# Reviewing a nanobody against a bacterial RNA polymerase alpha C-terminal domain-containing protein

A tryptophan, carrying the largest ring system of any amino acid, marks the site on this target, a bacterial protein containing an RNA polymerase alpha subunit C-terminal domain. Aliphatic and charged residues accompany it on a mostly helical surface. All structures and outcomes here are computed predictions, and none is a measurement of affinity.

Target sequence: MNSAKEHILSGSSFKTVISPGIRKALVEFWGSEKIVEQPEILADLGPDSISRINRIGRKSLQQIALALDSFGYIDSSHLWLLKRNNGKN

Starting nanobody: QVQLVESGGGLVQVGGSLRLSCVVSGSYFEFFSIGWYRQAPGKRREMVADITANGTTNYAGSVKGRFTISRDNAKKTSYLQMNNVKPEDTGVYYCRLDARYSYWGQGTQVTVSS

Predicted complex (target, then binder):
């Protein structure tokens, strides 16, 4: 029902759900473990900013979006992944 | 809650210099790219410069070599150093935090006079 509740009960975290390769790429790019320990940062950055990382391709971005969705940081992985945040809207 | 406040605008003579500041609150500033835009009367808002979280800069051709963008993550502030200003640099200057949603400041007026 509530994916965030399921993760809390299981002891999973966003950091542990994403693959080690993605986690390493994110932490190395921003130079901080905060980027994976506080996933709301990634949700607010959006897919365009994250896709600028060379090692983050389409499949990796989809994994990030699904993890953000399952922990309740975004409403929909599909909608979040829509290319181009409308800068005015 | 993200807020951006520009300051440092004013009247400057052709060939002069001016430094703009943009203070960001309520965000993880150090993780986001930040940019400066400007809008002259009767024109569309245009990009002037941006700087990524890791310090990579980009400039509009019209300001390259004259303007320098920088950031101070400890102060959550971006600076735009404007040197050798020209009449066409006149306009309202806005800072923007490049996130899933664009966050804009209120703008600061720069007027270049001869």
């Amino acid at each position: 029902m509530n994916s965030a509740k399921e993760h809390i009960l299981s002891g999973s975290s966003f950091k542990t759900v994403i693959s080690p390769g993605i986690r390493k790429a994110l932490v190395e790019f921003w130079g901080s473990e905060k980027i994976v320990e506080q996933p709301e940062i990634l949700a607010d950055l959006g897919p365009d900013s994250i896709s600028r990382i060379n090692r983050i391709g389409r499949k990796s971005l989809q994994q990030i979006a699904l993890a953000l969705d399952s922990f309740g940081y975004i409403d929909s992985s599909h909608l979040w992944l829509l290319k181009r945040n409308n800068g005015k809207n | 809650q993200v807020q951006l406040v520009e300051s440092g605008g004013g009247l400057v003579q052709v060939g002069g210099s001016l430094r703009l500041s943009c203070v960001v609150s309520g965000s993880y500033f150090e993780f986001f790219s930040i940019g400066w835009y400007r809008q002259a009367p009767g024109k569309r808002r245009e990009m002037v410069a941006d700087i990524t979280a890791n310090g990579t800069t980009n400039y509009a051709g019209s300001v390259k070599g004259r303007f320098t963008i920088s950031r101070d993550n400890a102060k959550k502030t971006s600076y735009l150093q404007m040197n050798n200003v020209k009449p066409e640099d006149t306009g309202v200057y806005y800072c923007r935090l490049d996130a899933r949603y664009s966050y804009w400041g209120q703008g600061t007026q720069v007027t270049v006079s001869s």

Numbering is sequential along each chain, with no antibody scheme. Each trial makes a substitution in the template, the best design so far, and is compared with it.

## 1. A53S

Binder A53, in CDR2, only grazes target W30. Serine here is predicted to boost binding, and A53S enters the template. The new residue hydrogen-bonds to W30, while binder S33 gains a hydrogen bond to target R52. A small polar group may suit the edge of the tryptophan, though either bond could contribute.

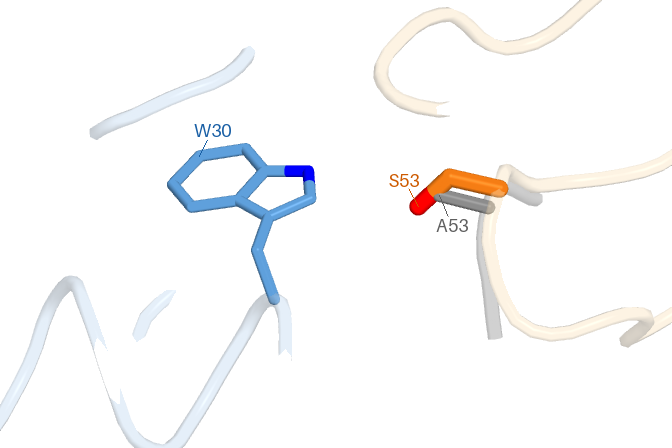
A53S beside target W30, with the old side chain in gray, the new one in orange and target residues in blue. Dashes in these pictures mark polar contacts in a single prediction; the text follows the consensus of the predictions, so the two can differ.

## 2. D98A

In CDR3, binder D98 forms a salt bridge with target R52 and a hydrogen bond with target N85. The alanine variant comes out behind in the prediction and is dropped. Only a faint contact with N85 survives, and binder S33 and S53 lose their hydrogen bonds too. The likely cost is leaving the target's arginine without its acidic partner.

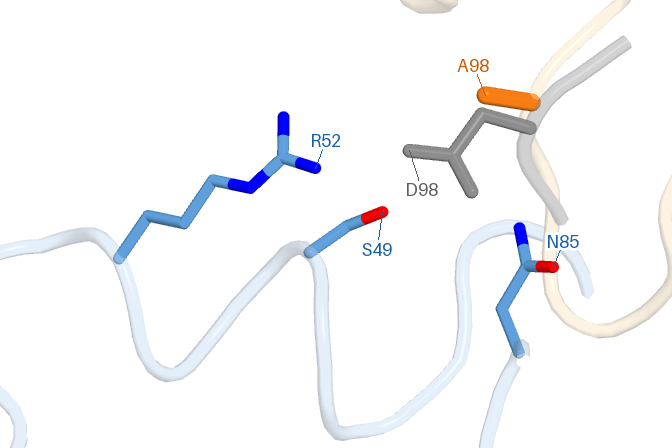
D98A with target S49, R52 and N85.

## 3. R100A

Binder R100, also in CDR3, lies against target A43, D44 and W80 and hydrogen-bonds to the A43 backbone. Its own backbone bonds to target N85 and the D44 backbone. Trimming it to alanine is predicted to be neutral, so the template keeps arginine. A100 retains the bonds to D44 and N85 and touches target K83, suggesting that the main chain matters more here than the side chain.

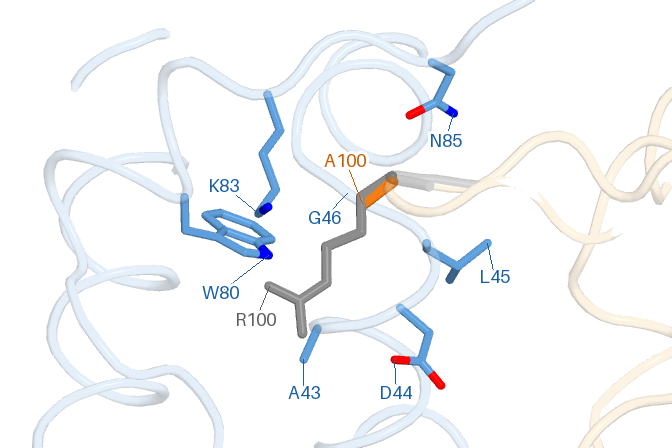
R100A with target A43, D44, W80, K83 and N85.

## 4. S33T

Binder S33, in CDR1, hydrogen-bonds to target R52. Threonine leaves predicted binding about the same and is not adopted. T33 merely brushes R52, and the bond from binder S53 to target W30 also disappears. Neither bond seems essential, which weakens the simple explanation for A53S.

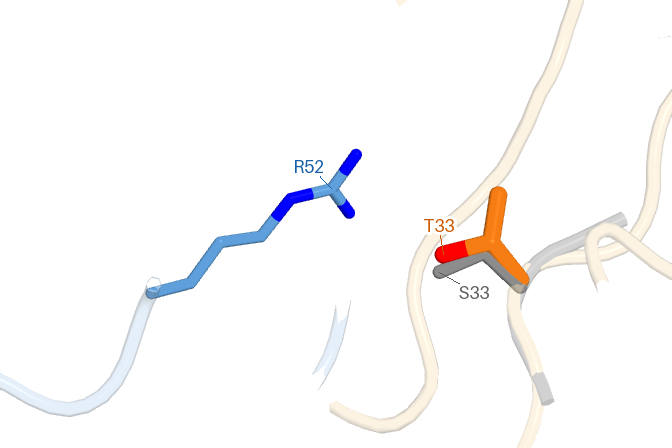
S33T beside target R52.

## 5. F31L

Binder F31, in CDR1, nestles among target W30, S32, K34, I35 and I41, with its backbone hydrogen-bonded to W30. Leucine is predicted to diminish binding sharply, and F31 stays. The variant cannot be placed reliably on the target, so its contacts are unknown. Being hydrophobic is apparently not enough: this largely nonpolar patch may need a broad, flat ring.

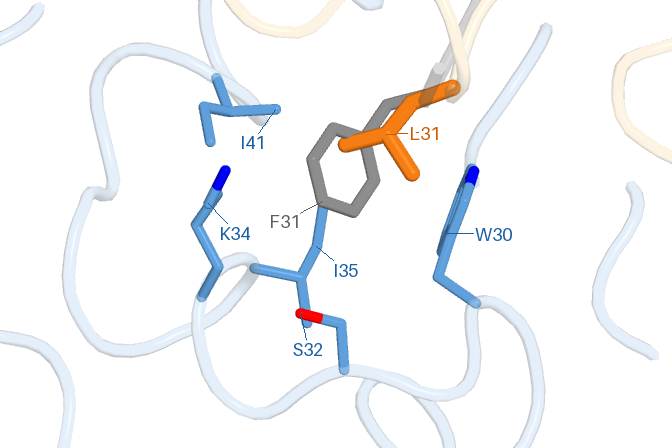
F31L with target W30, S32, K34, I35 and I41.

## 6. F32R

Next along CDR1, binder F32 rests against target D44 and L45. With arginine in its place, the design comes out far behind in the prediction and is discarded. R32 does form a salt bridge with D44, but the packing against L45 goes, and CDR3 loses contacts with target A43, N85 and G87. An exposed charge pair probably cannot repay the loss of the ring.

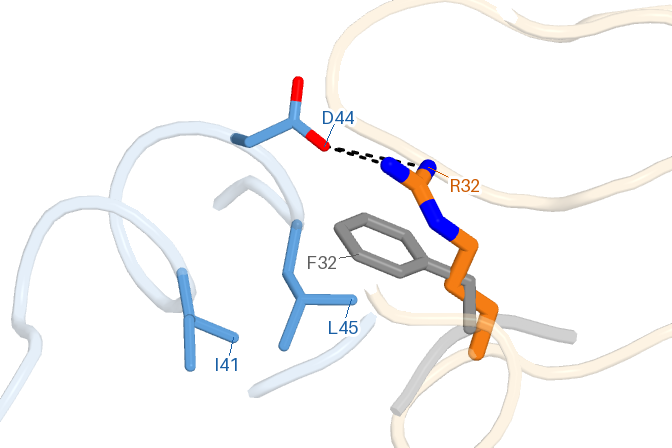
F32R with target I41, D44 and L45.

## 7. R100I

This substitution replaces binder R100, which lies along target A43, D44 and W80, with a branched hydrophobe. It is predicted to be neutral, and the template is unchanged. I100 keeps the backbone pairing with D44 and contacts target G46, W80 and K83. As with alanine, the positive charge appears dispensable.

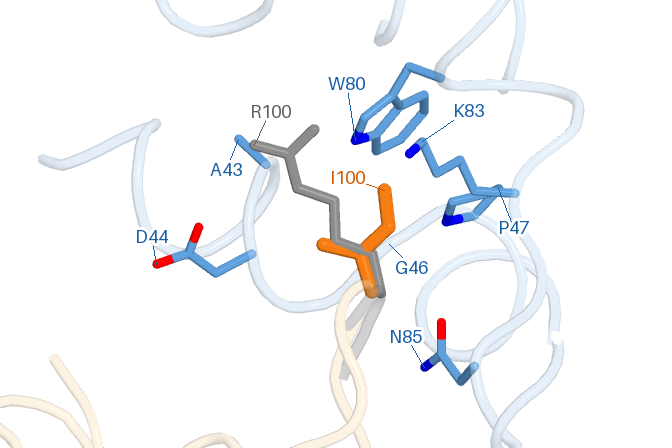
R100I with target A43, D44, G46, W80 and K83.

## 8. F31D

Aspartate takes the place of binder F31, the ring lodged among target W30, I35 and I41. The change is predicted to be strongly deleterious and is rejected. No dependable binding arrangement emerges. A short, charged side chain would presumably leave the patch unfilled and give up favorable contact with water, despite target K34 nearby.

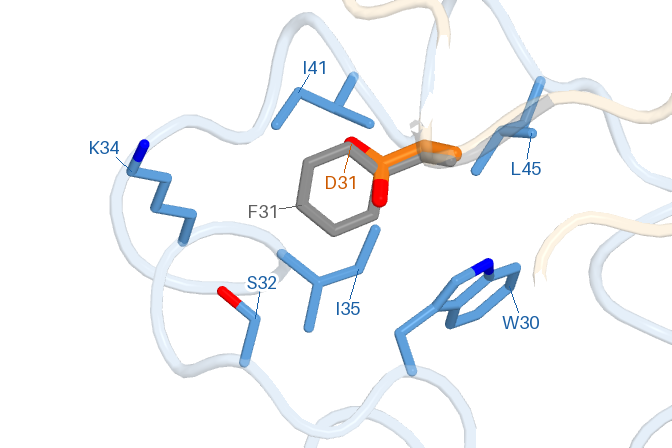
F31D, with the variant laid onto the earlier design's pose, among target W30, S32, K34, I35, I41 and L45.

## 9. F32I

Isoleucine replaces binder F32 where it covers target D44 and L45. This is predicted to diminish binding, so the template retains phenylalanine. I32 scarcely reaches L45. Binder Y28 picks up contact with D44, and binder F31 and A99 with L45, but Y28 loses its hydrogen bond to target E40. The neighbors seem to compensate poorly for a side chain too short to span the surface.

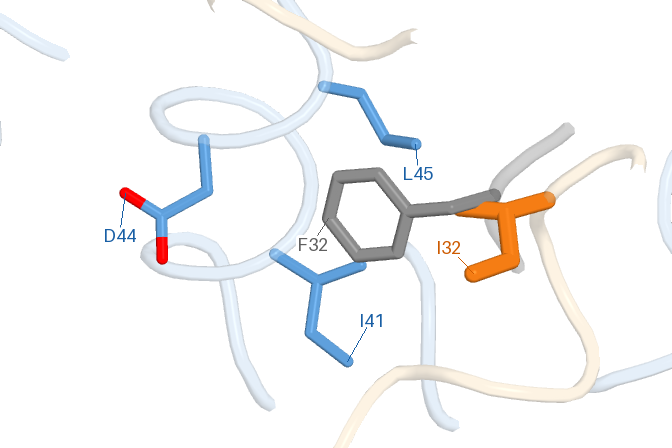
F32I with target I41, D44 and L45.

## 10. Y28R

Binder Y28, in CDR1, hydrogen-bonds to target Q38 and E40 and leans on both, as well as on target I41. Arginine comes out behind in the prediction and is set aside. R28 keeps the Q38 bond and the I41 contact but forms no salt bridge with E40. Tyrosine's rigid ring probably fits this mixed polar and nonpolar surface better than a flexible chain.

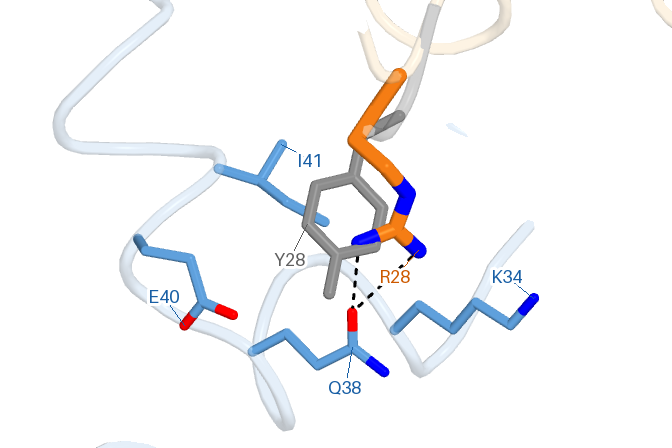
Y28R with target K34, Q38, E40 and I41.

## 11. F32Y

Here a hydroxyl is added to binder F32, the ring over target D44 and L45. The substitution is predicted to be beneficial, and the template becomes F32Y/A53S. Y32 preserves both contacts and hydrogen-bonds to D44, which binder Y103 now also touches. The gain, made despite lost bonds from binder S33 and S53, plausibly comes from engaging the aspartate while keeping the ring.

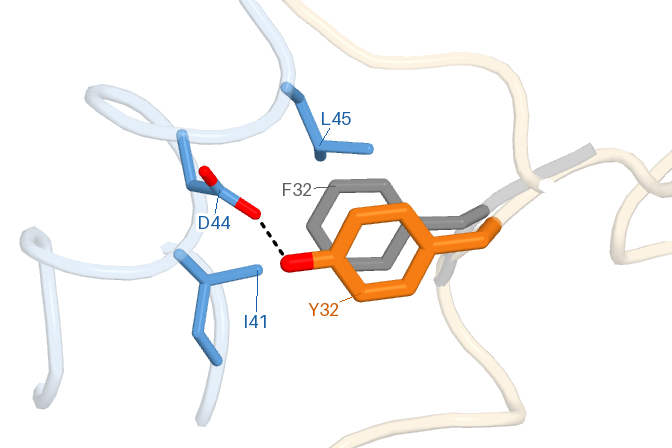
F32Y with target I41, D44 and L45.

## 12. F31Y

The same hydroxyl is now added to binder F31, amid target W30, S32, K34, I35 and I41. It is predicted to diminish binding and is not carried forward. Y31 keeps most of the packing and hydrogen-bonds to target S32, but loses contact with K34. The ring seems to preserve the fit that leucine and aspartate could not, while the hydroxyl may crowd a snug site.

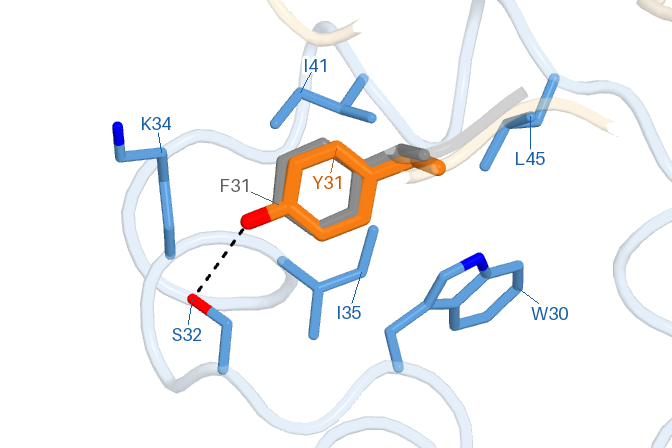
F31Y with target W30, S32, K34, I35, I41 and L45.

## 13. Y32E

Binder Y32 hydrogen-bonds to target D44 and lies across it and L45. The glutamate variant comes out behind in the prediction, leaving Y32 in the template. E32 makes only glancing contact with L45, and binder Y28 loses its hold on target Q38 and E40. Repulsion from D44 may contribute, but the feature shared with the arginine and isoleucine variants is the missing ring.

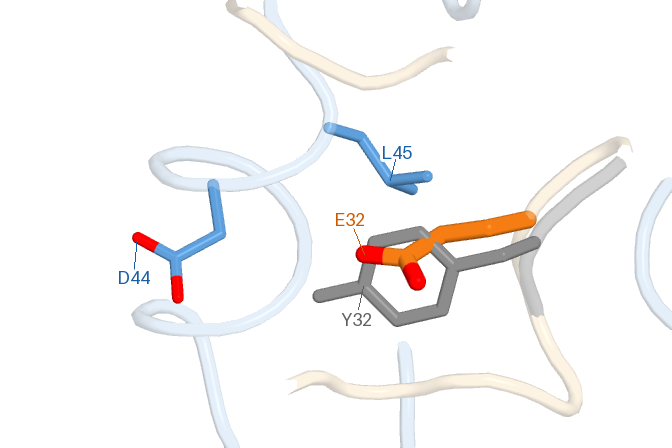
Y32E with target D44 and L45.

## 14. R100Q

In the current template, binder R100 pairs its backbone with those of target D44 and L45 and touches target G46, W80 and K83. Glutamine is predicted to be neutral and is not taken up. Q100 keeps the backbone pairing and adds hydrogen bonding to W80, to no evident advantage. Small, hydrophobic and polar replacements all fare alike, consistent with a position that works through its main chain.

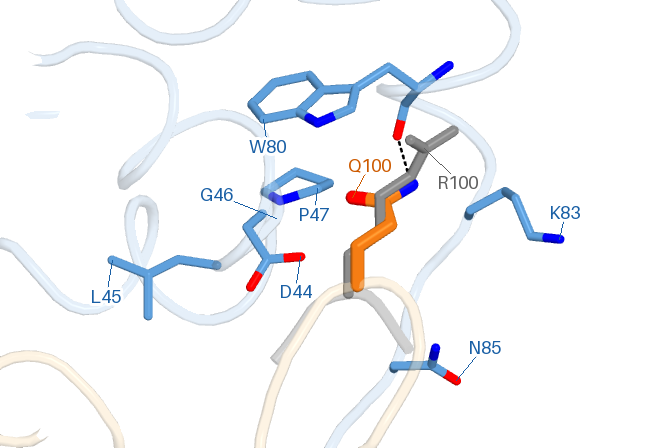
R100Q with target D44, L45, G46, W80 and K83.

## 15. R96Y

Binder R96, at the base of CDR3, has only marginal contact with target N85. Tyrosine is predicted to boost binding and joins the template. Y96 lies against target K88, as now do binder framework residues Y37 and W104, while binder D98 gains a salt bridge to that lysine. Exchanging a positive charge for a ring probably makes this surface hospitable to K88, with aromatics along its chain and an acid at its tip.

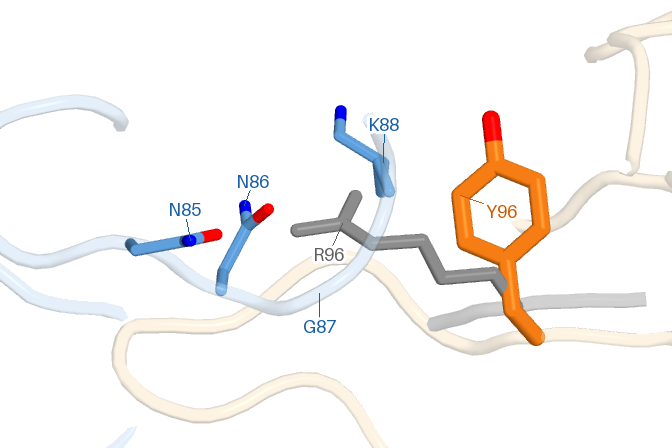
R96Y with target N85, N86, G87 and K88.

## 16. A99L

Binder A99, in CDR3, lightly touches target D44 and L45. The larger leucine is predicted to be deleterious, so alanine remains. L99 gains packing with L45 and a backbone hydrogen bond to target K83. However, binder Y32 loses its bond to D44, binder Y28 leaves target Q38, and binder D98 ends up near the like charge of target D48. The added bulk appears to displace better interactions.

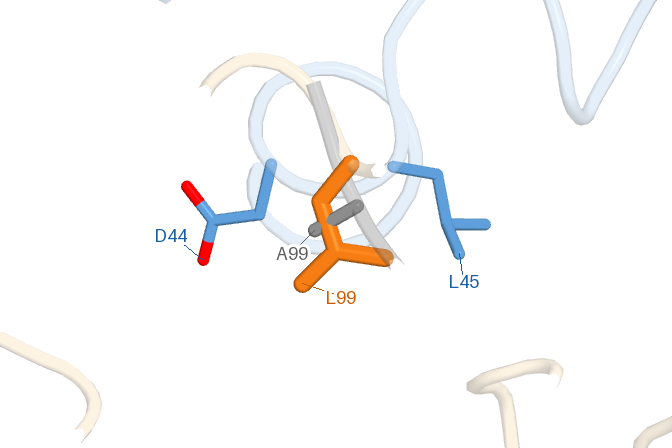
A99L with target D44 and L45.

## 17. Y103W

Binder Y103, at the end of CDR3, sits against target D44 and hydrogen-bonds to it. Tryptophan is predicted to diminish binding greatly and is not kept. W103 finds no stable contact with the target. Binder Y32 also loses its bond to D44, and binder Y96 and D98 lose target K88. A bulkier ring without the hydroxyl seems to unsettle both regions.

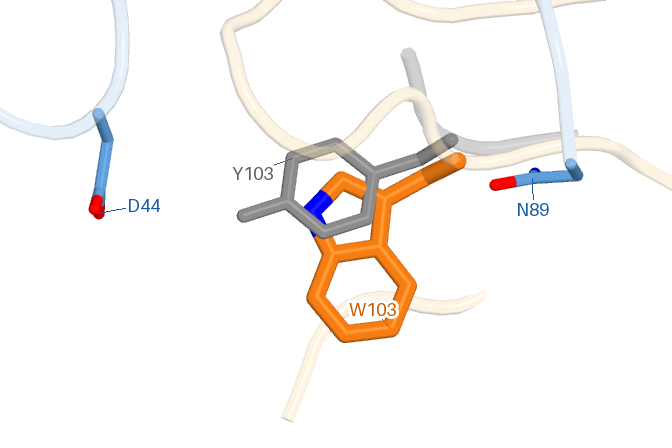
Y103W with target D44 and N89.

## The resulting design

The best design overall is F32Y/A53S/R96Y. It comes out far ahead of the starting nanobody in the prediction, and its interface is modelled with confidence.

Final sequence: QVQLVESGGGLVQVGGSLRLSCVVSGSYFEFYSIGWYRQAPGKRREMVADITSNGTTNYAGSVKGRFTISRDNAKKTSYLQMNNVKPEDTGVYYCYLDARYSYWGQGTQVTVSS

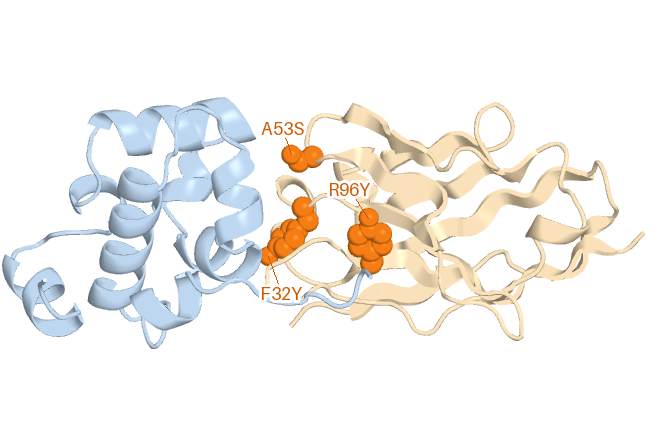
The whole final complex, with the target in pale blue, the binder in pale orange and the side chains that differ from the start as orange spheres.

## What this target wants from a binder

The predictions favor aromatic rings in CDR1, each matched to its surroundings. Binder position 31 prefers phenylalanine against target W30, I35 and I41. Position 32 prefers tyrosine, covering target L45 and hydrogen-bonding to target D44, which binder Y103 also engages. At binder position 28, tyrosine beside target Q38 and I41 is favored over arginine.

In CDR3, the predictions favor an acid at binder position 98 to pair with target R52 and K88, and tyrosine at 96 to flank K88 alongside framework Y37 and W104. Binder position 100 pairs with the target backbone and tolerates varied side chains. Serine is favored over alanine at binder position 53, though the final contacts do not explain why.

The binder substitutions to avoid, on these predictions, are those that remove the rings at 28, 31 or 32, add a hydroxyl at 31, strip the acid from 98, or add bulk at 99 or 103. A new salt bridge or hydrogen bond is no guarantee of better predicted binding when it disturbs the surrounding fit.